# Side-chain preferences of a minibinder against a large polyvalent protein associated domain-containing protein

The target was a large polyvalent protein associated domain-containing protein from Acetobacteraceae.

Target sequence: MKTHYLSPAETAKLIRARLKKAFPRTKFSVRSDSYSGGGSVRIKWTDGPAETLVESIVESYAGGRFDGSIDMKISVRHWLLPDGTVRIASNPGTQGSMGYIPAEREWMPDPDCKLVSFGADFIFTNRIISPAFAEKLIARLSRKGLPADTLQIHDYGDNTASIVARQGVNFDDARYWERQANVECGRFMVAGA

Starting binder sequence: QSEEEEIEELLEEALAILENLNVILDLYKEGKDSEKVQRLIEALIEEIEDFIEEVEEEIAEMQ

The predicted pose of the binder on its target:
Amino acid sequence: MKTHYLSPAETAKLIRARLKKAFPRTKFSVRSDSYSGGGSVRIKWTDGPAETLVESIVESYAGGRFDGSIDMKISVRHWLLPDGTVRIASNPGTQGSMGYIPAEREWMPDPDCKLVSFGADFIFTNRIISPAFAEKLIARLSRKGLPADTLQIHDYGDNTASIVARQGVNFDDARYWERQANVECGRFMVAGA
Amino acid sequence: QSEEEEIEELLEEALAILENLNVILDLYKEGKDSEKVQRLIEALIEEIEDFIEEVEEEIAEMQ
């Protein structure tokens, strides 16, 4: 079975198409970068779907996986289906580790699929939040009984904001509540405009 | 902000929730890790609960 190599740019094109189908109401920036020994794809959007949800879709297009049992990144291959979705085809990591699929595994999920090697080893996601989205998040934290009054919005301009601790808040409290706000932001799935 | 604008905003939020649910369903059908799918469902349920509270507050403000 011949493995078809896909460049980081070709991988990004597949990711872009998949995200358009999954989230037609969200505009994604999908950029590839090629470098010696590998490549990456960077995905950015404002507000919209949660970062964890987007990650769950796009992680399947990464050409490498971390194998915790040997503490190393390994190369994996995938079946590329006609609809642009993917299934893992081989994971030559340590036998007995989670997700181990020996290199001799040959079954195909669809007769029209291709065995591929994605050139982008890493796929990075970054959801930007707007000031309006940040206001909703602070209100949500307040409804959950968290001390949102220790937080404020830092507006960078260009519809980009972050949630940070207010001045004068105890240092340990500030770091704790900023972390809690980041966790909740990662789960906050309501699309703004 | 007019009542019409508030209703339109609520509709946009509901449509976003539906979109996210359909994606989670796709992940389930693709055989994604069941624990990850469960965590995404739990997060979406919390989002829906927050949306319901937002709607209740809007209704209360109309009275």
């Amino acid at each position: 079975m011949k493995t078809h190599y896909l460049s980081p740019a070709e991988t990004a094109k597949l990711i872009r198409a998949r995200l358009k189908k999954a989230f037609p109401r969200t505009k994604f920036s999908v950029r590839s970068d090629s470098y010696s020994g590998g490549g990456s794809v960077r995905i950015k959007w404002t507000d919209g779907p949660a970062e964890t949800l987007v990650e769950s879709i796009v992680e399947s297009y990464a050409g490498g996986r971390f194998d915790g049992s040997i503490d190393m990144k390994i190369s994996v291959r995938h079946w590329l289906l006609p609809d642009g979705t993917v299934r893992i085809a081989s994971n030559p990591g340590t036998q007995g580790s989670m997700g181990y699929i020996p290199a001799e595994r040959e079954w195909m999920p669809d007769p029209d699929c291709k065995l591929v090697s994605f050139g982008a080893d890493f796929i990075f996601t970054n959801r930007i939040i707007s000031p309006a989205f940040a206001e909703k998040l602070i209100a949500r934290l307040s409804r959950k009984g968290l001390p949102a009054d220790t937080l404020q919005i830092h507006d960078y301009g260009d519809n980009t904001a972050s949630i940070v601790a207010r001045q004068g808040v105890n240092f340990d409290d500030a770091r704790y509540w900023e972390r809690q706000a980041n966790v909740e932001c990662g789960r906050f799935m309501v699309a703004g405009a | 902000q007019s009542e019409e604008e508030e209703i339109e905003e609520l509709l946009e939020e509901a449509l976003a929730i539906l979109e996210n649910l359909n994606v989670i369903l796709d992940l389930y059908k693709e055989g994604k890790d069941s624990e990850k799918v469960q965590r995404l469902i739990e997060a979406l349920i919390e989002e829906i609960e927050d949306f319901i509270e937002e709607v209740e507050e809007e209704i209360a403000e109309m009275q």

All structures, and all gains, losses and ties in binding, were computed rather than measured.

## Outer salt bridges and the hydrophobic patch

The first variant combined E12Y and E46Q. Binder Glu12 had formed a salt bridge with target Arg25, while Glu46 had paired with target Lys144 and Arg187, close to the like-charged Glu184. The variant was predicted to bind about as strongly as the starting design, which remained the running best. Tyr12 made a backbone hydrogen bond with Arg25, and Gln46 only grazed Lys144. Relief of the repulsion from Glu184 may have offset the lost salt bridges.

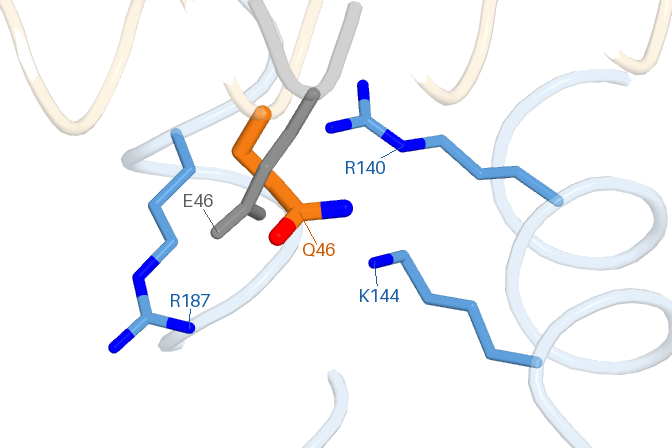
E46Q with target Arg140, Lys144 and Arg187; the old side chain is gray, the new one orange and the target residues blue. Dashes in these pictures mark polar contacts in a single prediction; only those that persist from model to model count as bonds in the text.

V23F and I24W enlarged two residues of the binder's first helix. Val23 had rested against target Ala22, Phe23, Leu53 and Ile57, whereas Ile24 had just reached Leu53. Predicted binding fell sharply, and the pair was dropped. The complex could not be modelled reliably, leaving no new contacts to interpret. One or both rings were probably too bulky for this hydrophobic patch.

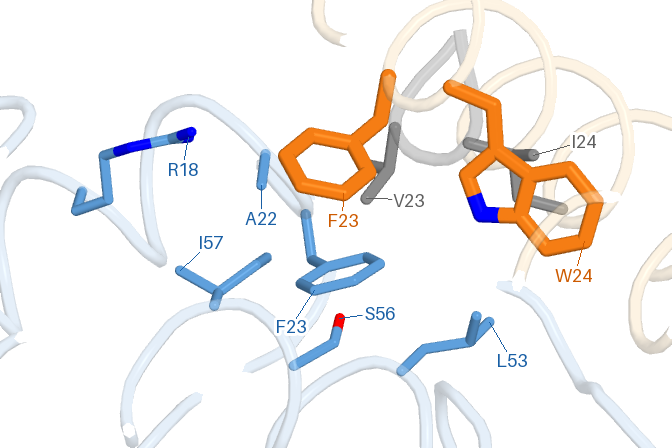
V23F and I24W with target Ala22, Phe23, Leu53 and Ile57.

K36Q replaced a lysine on the binder's second helix that had formed a salt bridge with target Glu59. Carrying it, the binder was expected to attach more firmly, and this variant became the running best. Gln36 hydrogen-bonded to both Ser56 and Glu59 of the target. An amide can donate and accept hydrogen bonds, which may have suited this pair better than a long, flexible lysine.

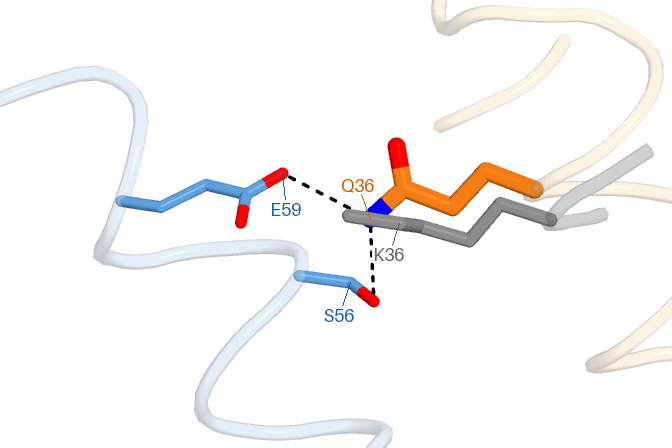
K36Q with target Ser56 and Glu59.

## Along the first helix

E19Y was paired with N20A. Binder Glu19 had lain against target Phe23 and paired with Arg25, while Asn20 had touched target Leu53. Of the running best and this variant, neither was clearly the better predicted binder, so the pair was not kept. Tyr19 spread across target Phe23, Pro24 and Arg25, and Ala20 made only marginal contact. The broader aromatic surface plausibly compensated for what was lost.

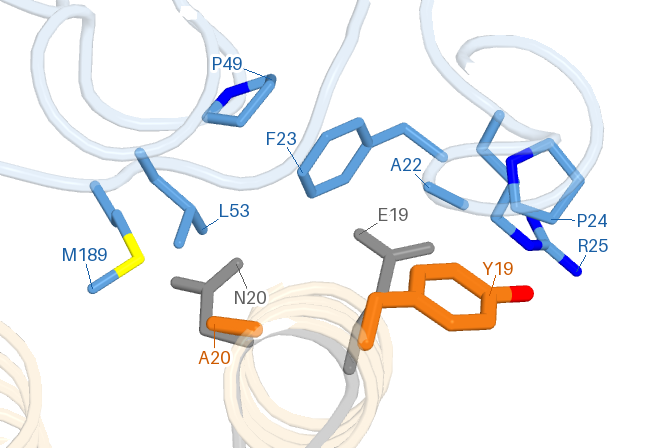
E19Y and N20A with target Phe23, Pro24, Arg25, Leu53 and Met189.

E13D shortened a binder glutamate that had leaned on target Val190. Once it was introduced, the modelled binder became neither tighter nor weaker, and Glu13 was retained. Asp13 merely brushed target Ala191, while binder Asp50 gained a salt bridge with target Arg140. The Val190 contact was apparently minor or easily compensated.

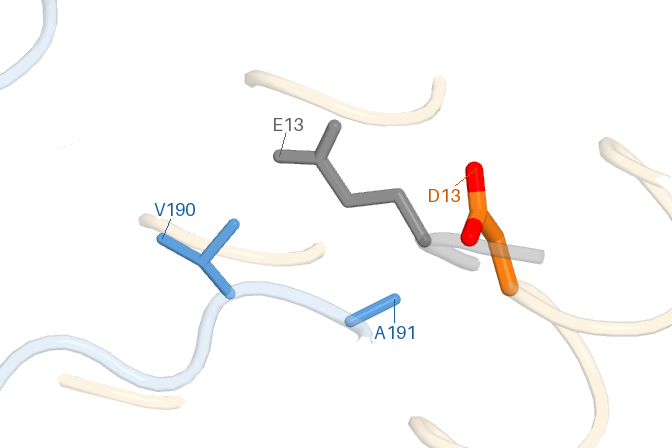
E13D with target Val190 and Ala191.

E9K and E13Q changed the same Val190-facing glutamate together with binder Glu9, which had no stable partner on the target. The binder was predicted to grip about as tightly as the running best, which stood. Lys9 found no partner either, and Gln13 scarcely reached target Ala191. Neither position appeared to need a negative charge.

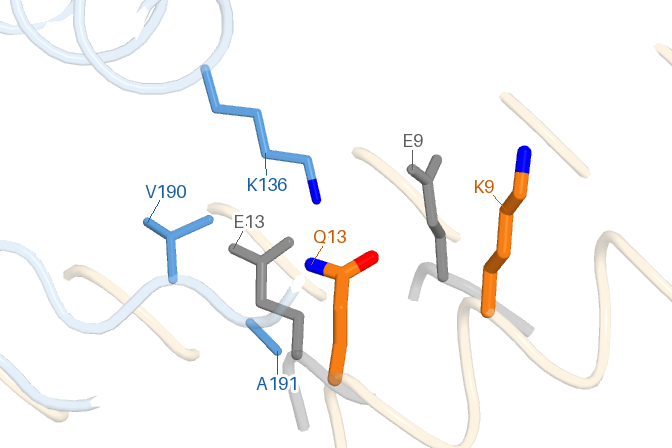
E9K and E13Q with target Lys136, Val190 and Ala191.

L15K and E19F altered two binder residues near target Arg25, which Leu15 had grazed and Glu19 had paired with while touching target Phe23. This variant was predicted to bind less strongly and was discarded. Neither Lys15 nor Phe19 kept steady contact with the target. Since tyrosine had been tolerated at position 19, the lost salt bridge was an incomplete explanation; the missing hydroxyl or the different accompanying substitution may have mattered.

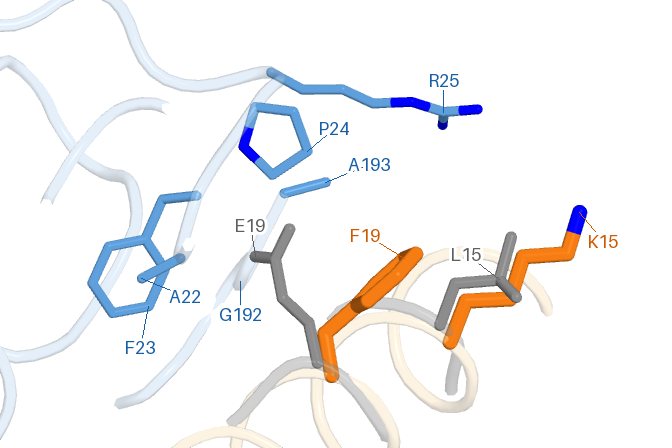
L15K and E19F with target Ala22, Phe23, Pro24 and Arg25.

E30Y replaced a binder glutamate that had formed a salt bridge with target Arg18, touched Thr85 and made a backbone hydrogen bond with Arg87. Computed binding went down, so Glu30 stayed. Tyr30 simply rested on Arg87, and hydrogen bonds from binder Lys32 to target Ser60 and from binder Gln36 to target Glu59 disappeared. The charge pair with Arg18 probably helped to hold this end of the helix and its neighbours in place.

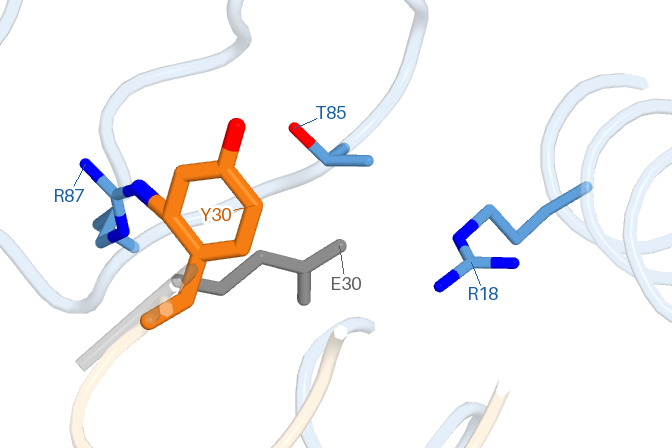
E30Y with target Arg18, Thr85 and Arg87.

E19K and E30R reversed the binder charges that had paired with target Arg25 and Arg18, respectively. Of the two designs, the running best was the better predicted binder and was kept. Lys19 made only glancing contacts. Arg30 found a salt bridge with target Asp83 and a hydrogen bond to Thr85, but binder Lys32 and Gln36 lost their hydrogen bonds to target Ser60 and Ser56, respectively. The new contacts seemingly failed to repay the losses, although neither substitution could be blamed alone.

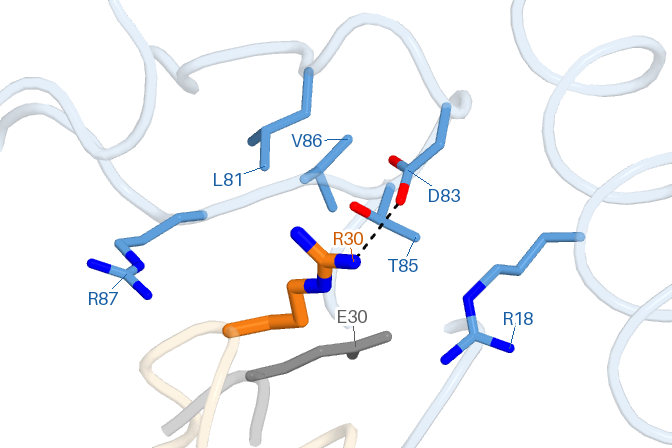
E30R with target Arg18, Asp83, Thr85 and Arg87.

E19P by itself replaced the binder glutamate that had engaged target Phe23 and Arg25. With it, the design became a weaker binder in the prediction and was set aside. Pro19 kept only a faint contact with target Ala22. Proline lacks the backbone hydrogen that helical bonding requires, so it may have distorted the helix as well as giving up contacts.

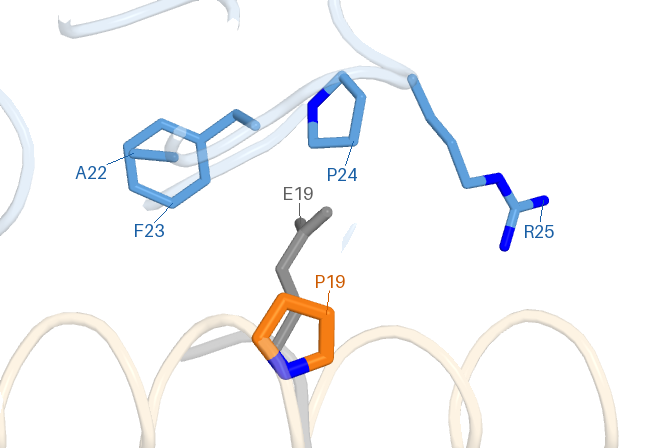
E19P with target Ala22, Phe23, Pro24 and Arg25.

## The target's Met189 loop and adjoining basic surface

N20A was next combined with E47N. Binder Asn20 had touched target Leu53, while Glu47 had paired with target Arg140 and lain along Phe188, Met189 and Val190. Once both were made, the binder was expected to grip more tightly, and they joined K36Q in the running best. Ala20 settled against Met189. Asn47 kept the loop packing and hydrogen-bonded to Arg140 and to the target backbone at Arg187, Met189 and Val190. Unlike a carboxylate, its amide can donate to backbone carbonyls, a likely advantage here, although E47N was never tested alone.

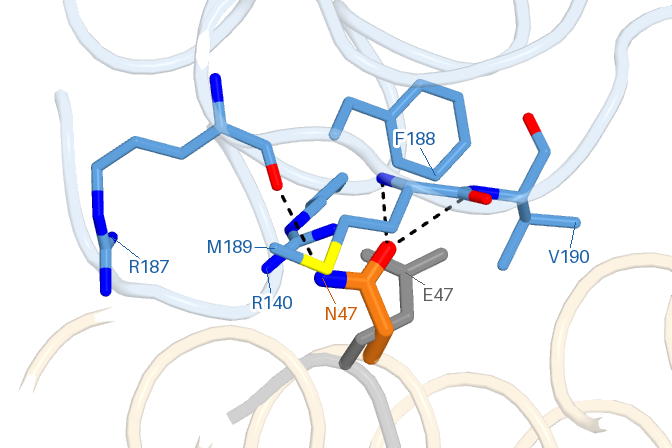
E47N with target Arg140, Arg187, Phe188, Met189 and Val190.

E46Y replaced a binder glutamate that now bridged target Arg140, Lys144 and Arg187, still close to Glu184. The variant was predicted to bind about as strongly and was not adopted. Tyr46 lay against Lys144, Glu184 and Arg187 and hydrogen-bonded to Glu184. As with glutamine earlier, removing a repulsion may have helped to balance the lost attraction.

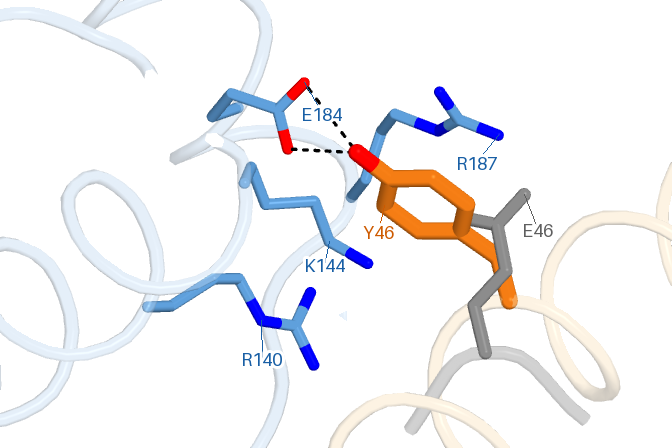
E46Y with target Arg140, Lys144, Glu184 and Arg187.

E19A and N47W changed binder Glu19, the partner of target Phe23 and Arg25, and Asn47, which had bonded to target Arg140 and the loop backbone. Predicted binding dropped steeply, and both were rejected. Ala19 hardly reached the target. Trp47 still lay against target Met189 and Val190, but kept only the hydrogen bond to the Met189 backbone. The bulky indole probably could not reproduce the asparagine's network, though truncating Glu19 may also have contributed.

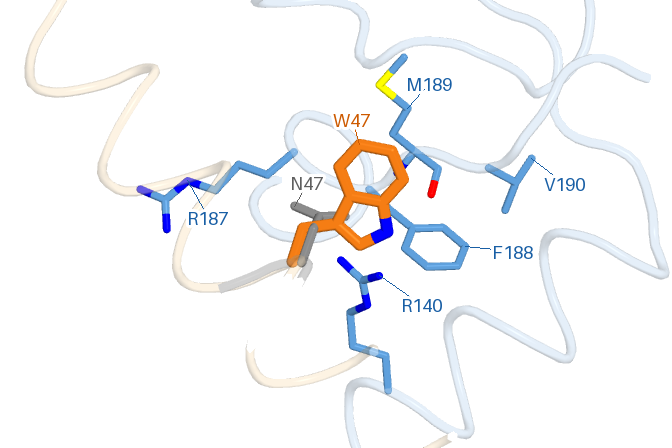
N47W with target Arg140, Arg187, Phe188, Met189 and Val190.

D50V replaced a binder aspartate that had touched target Arg140 and paired with Arg143. Carrying it, the binder was computed to attach with about equal firmness, and Asp50 was retained. Val50 kept only the Arg140 contact, while binder Glu13 switched its salt bridge from target Lys136 to Arg140. The pairing of Asp50 with Arg143 thus seemed dispensable.

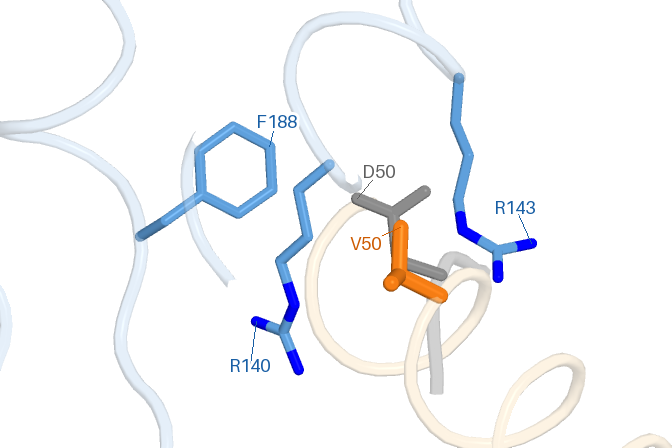
D50V with target Arg140, Arg143 and Phe188.

I17H and A43D changed one residue on each binder helix. Ile17 had skimmed target Val190, and Ala43 had sat against target Arg187. Of the running best and this variant, the variant was the better predicted binder, and both substitutions were carried forward. His17 packed against target Met189, while Asp43 added a salt bridge to the existing Arg187 contact. Elsewhere, binder Glu13 gained a hydrogen bond to the backbone of target Ala191, and binder Glu54 paired with target Lys136. Better loop packing, charge matching or both could have explained the gain.

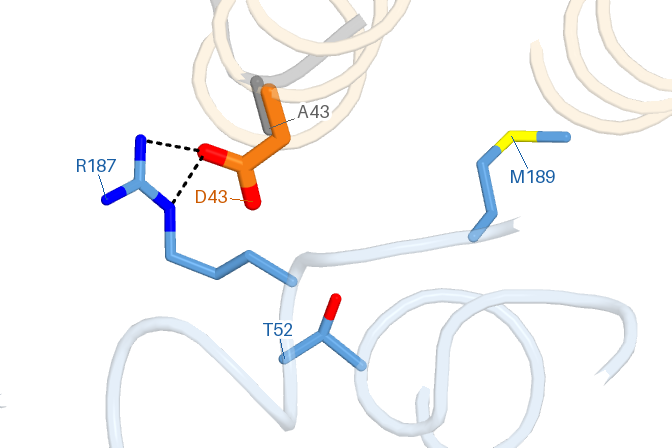
A43D with target Thr52, Arg187 and Met189.

## The interface as a whole

The best design overall carried I17H, N20A, K36Q, A43D and E47N. It was predicted to bind far better than the starting design, and its interface was modelled with confidence.

Final binder sequence: QSEEEEIEELLEEALAHLEALNVILDLYKEGKDSEQVQRLIEDLIENIEDFIEEVEEEIAEMQ

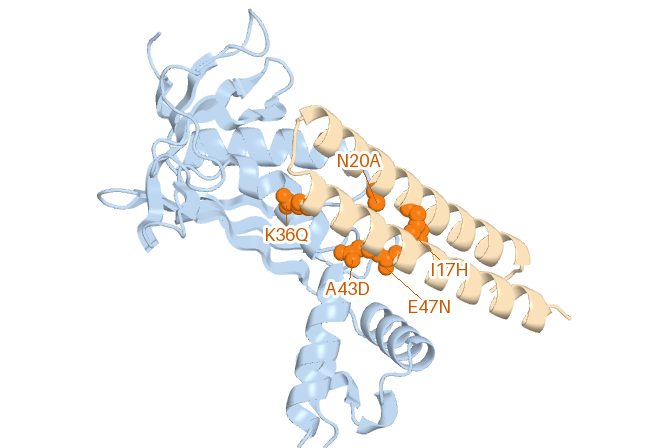
The final complex, with the target pale blue, the binder pale orange and the side chains that differ from the start as orange spheres.

The predictions favored a compact hydrophobic centre, with binder Val23, Leu27 and Leu40 covering the patch around target Leu53 and Ile57. Beside it, they favored an acid at binder position 30 for target Arg18, and glutamine at 36 for target Ser56 and Glu59. The region around target Met189 was best served by two pairs, each supported only as a pair: a short amide at binder position 47 with alanine at 20, and histidine at 17 with an acid at 43 facing target Arg187.

Binder positions 9, 12, 13, 46 and 50 tolerated the replacements tried, so a modelled salt bridge did not by itself mark an essential residue. Position 19 was safest as glutamate, or possibly tyrosine, both of which reached target Phe23 and Arg25. The predictions disfavored proline at 19 and tyrosine at 30, as well as the variants that combined Lys15 with Phe19, reversed the charges at 19 and 30, placed large rings at 23 and 24, or put tryptophan at 47 alongside Ala19.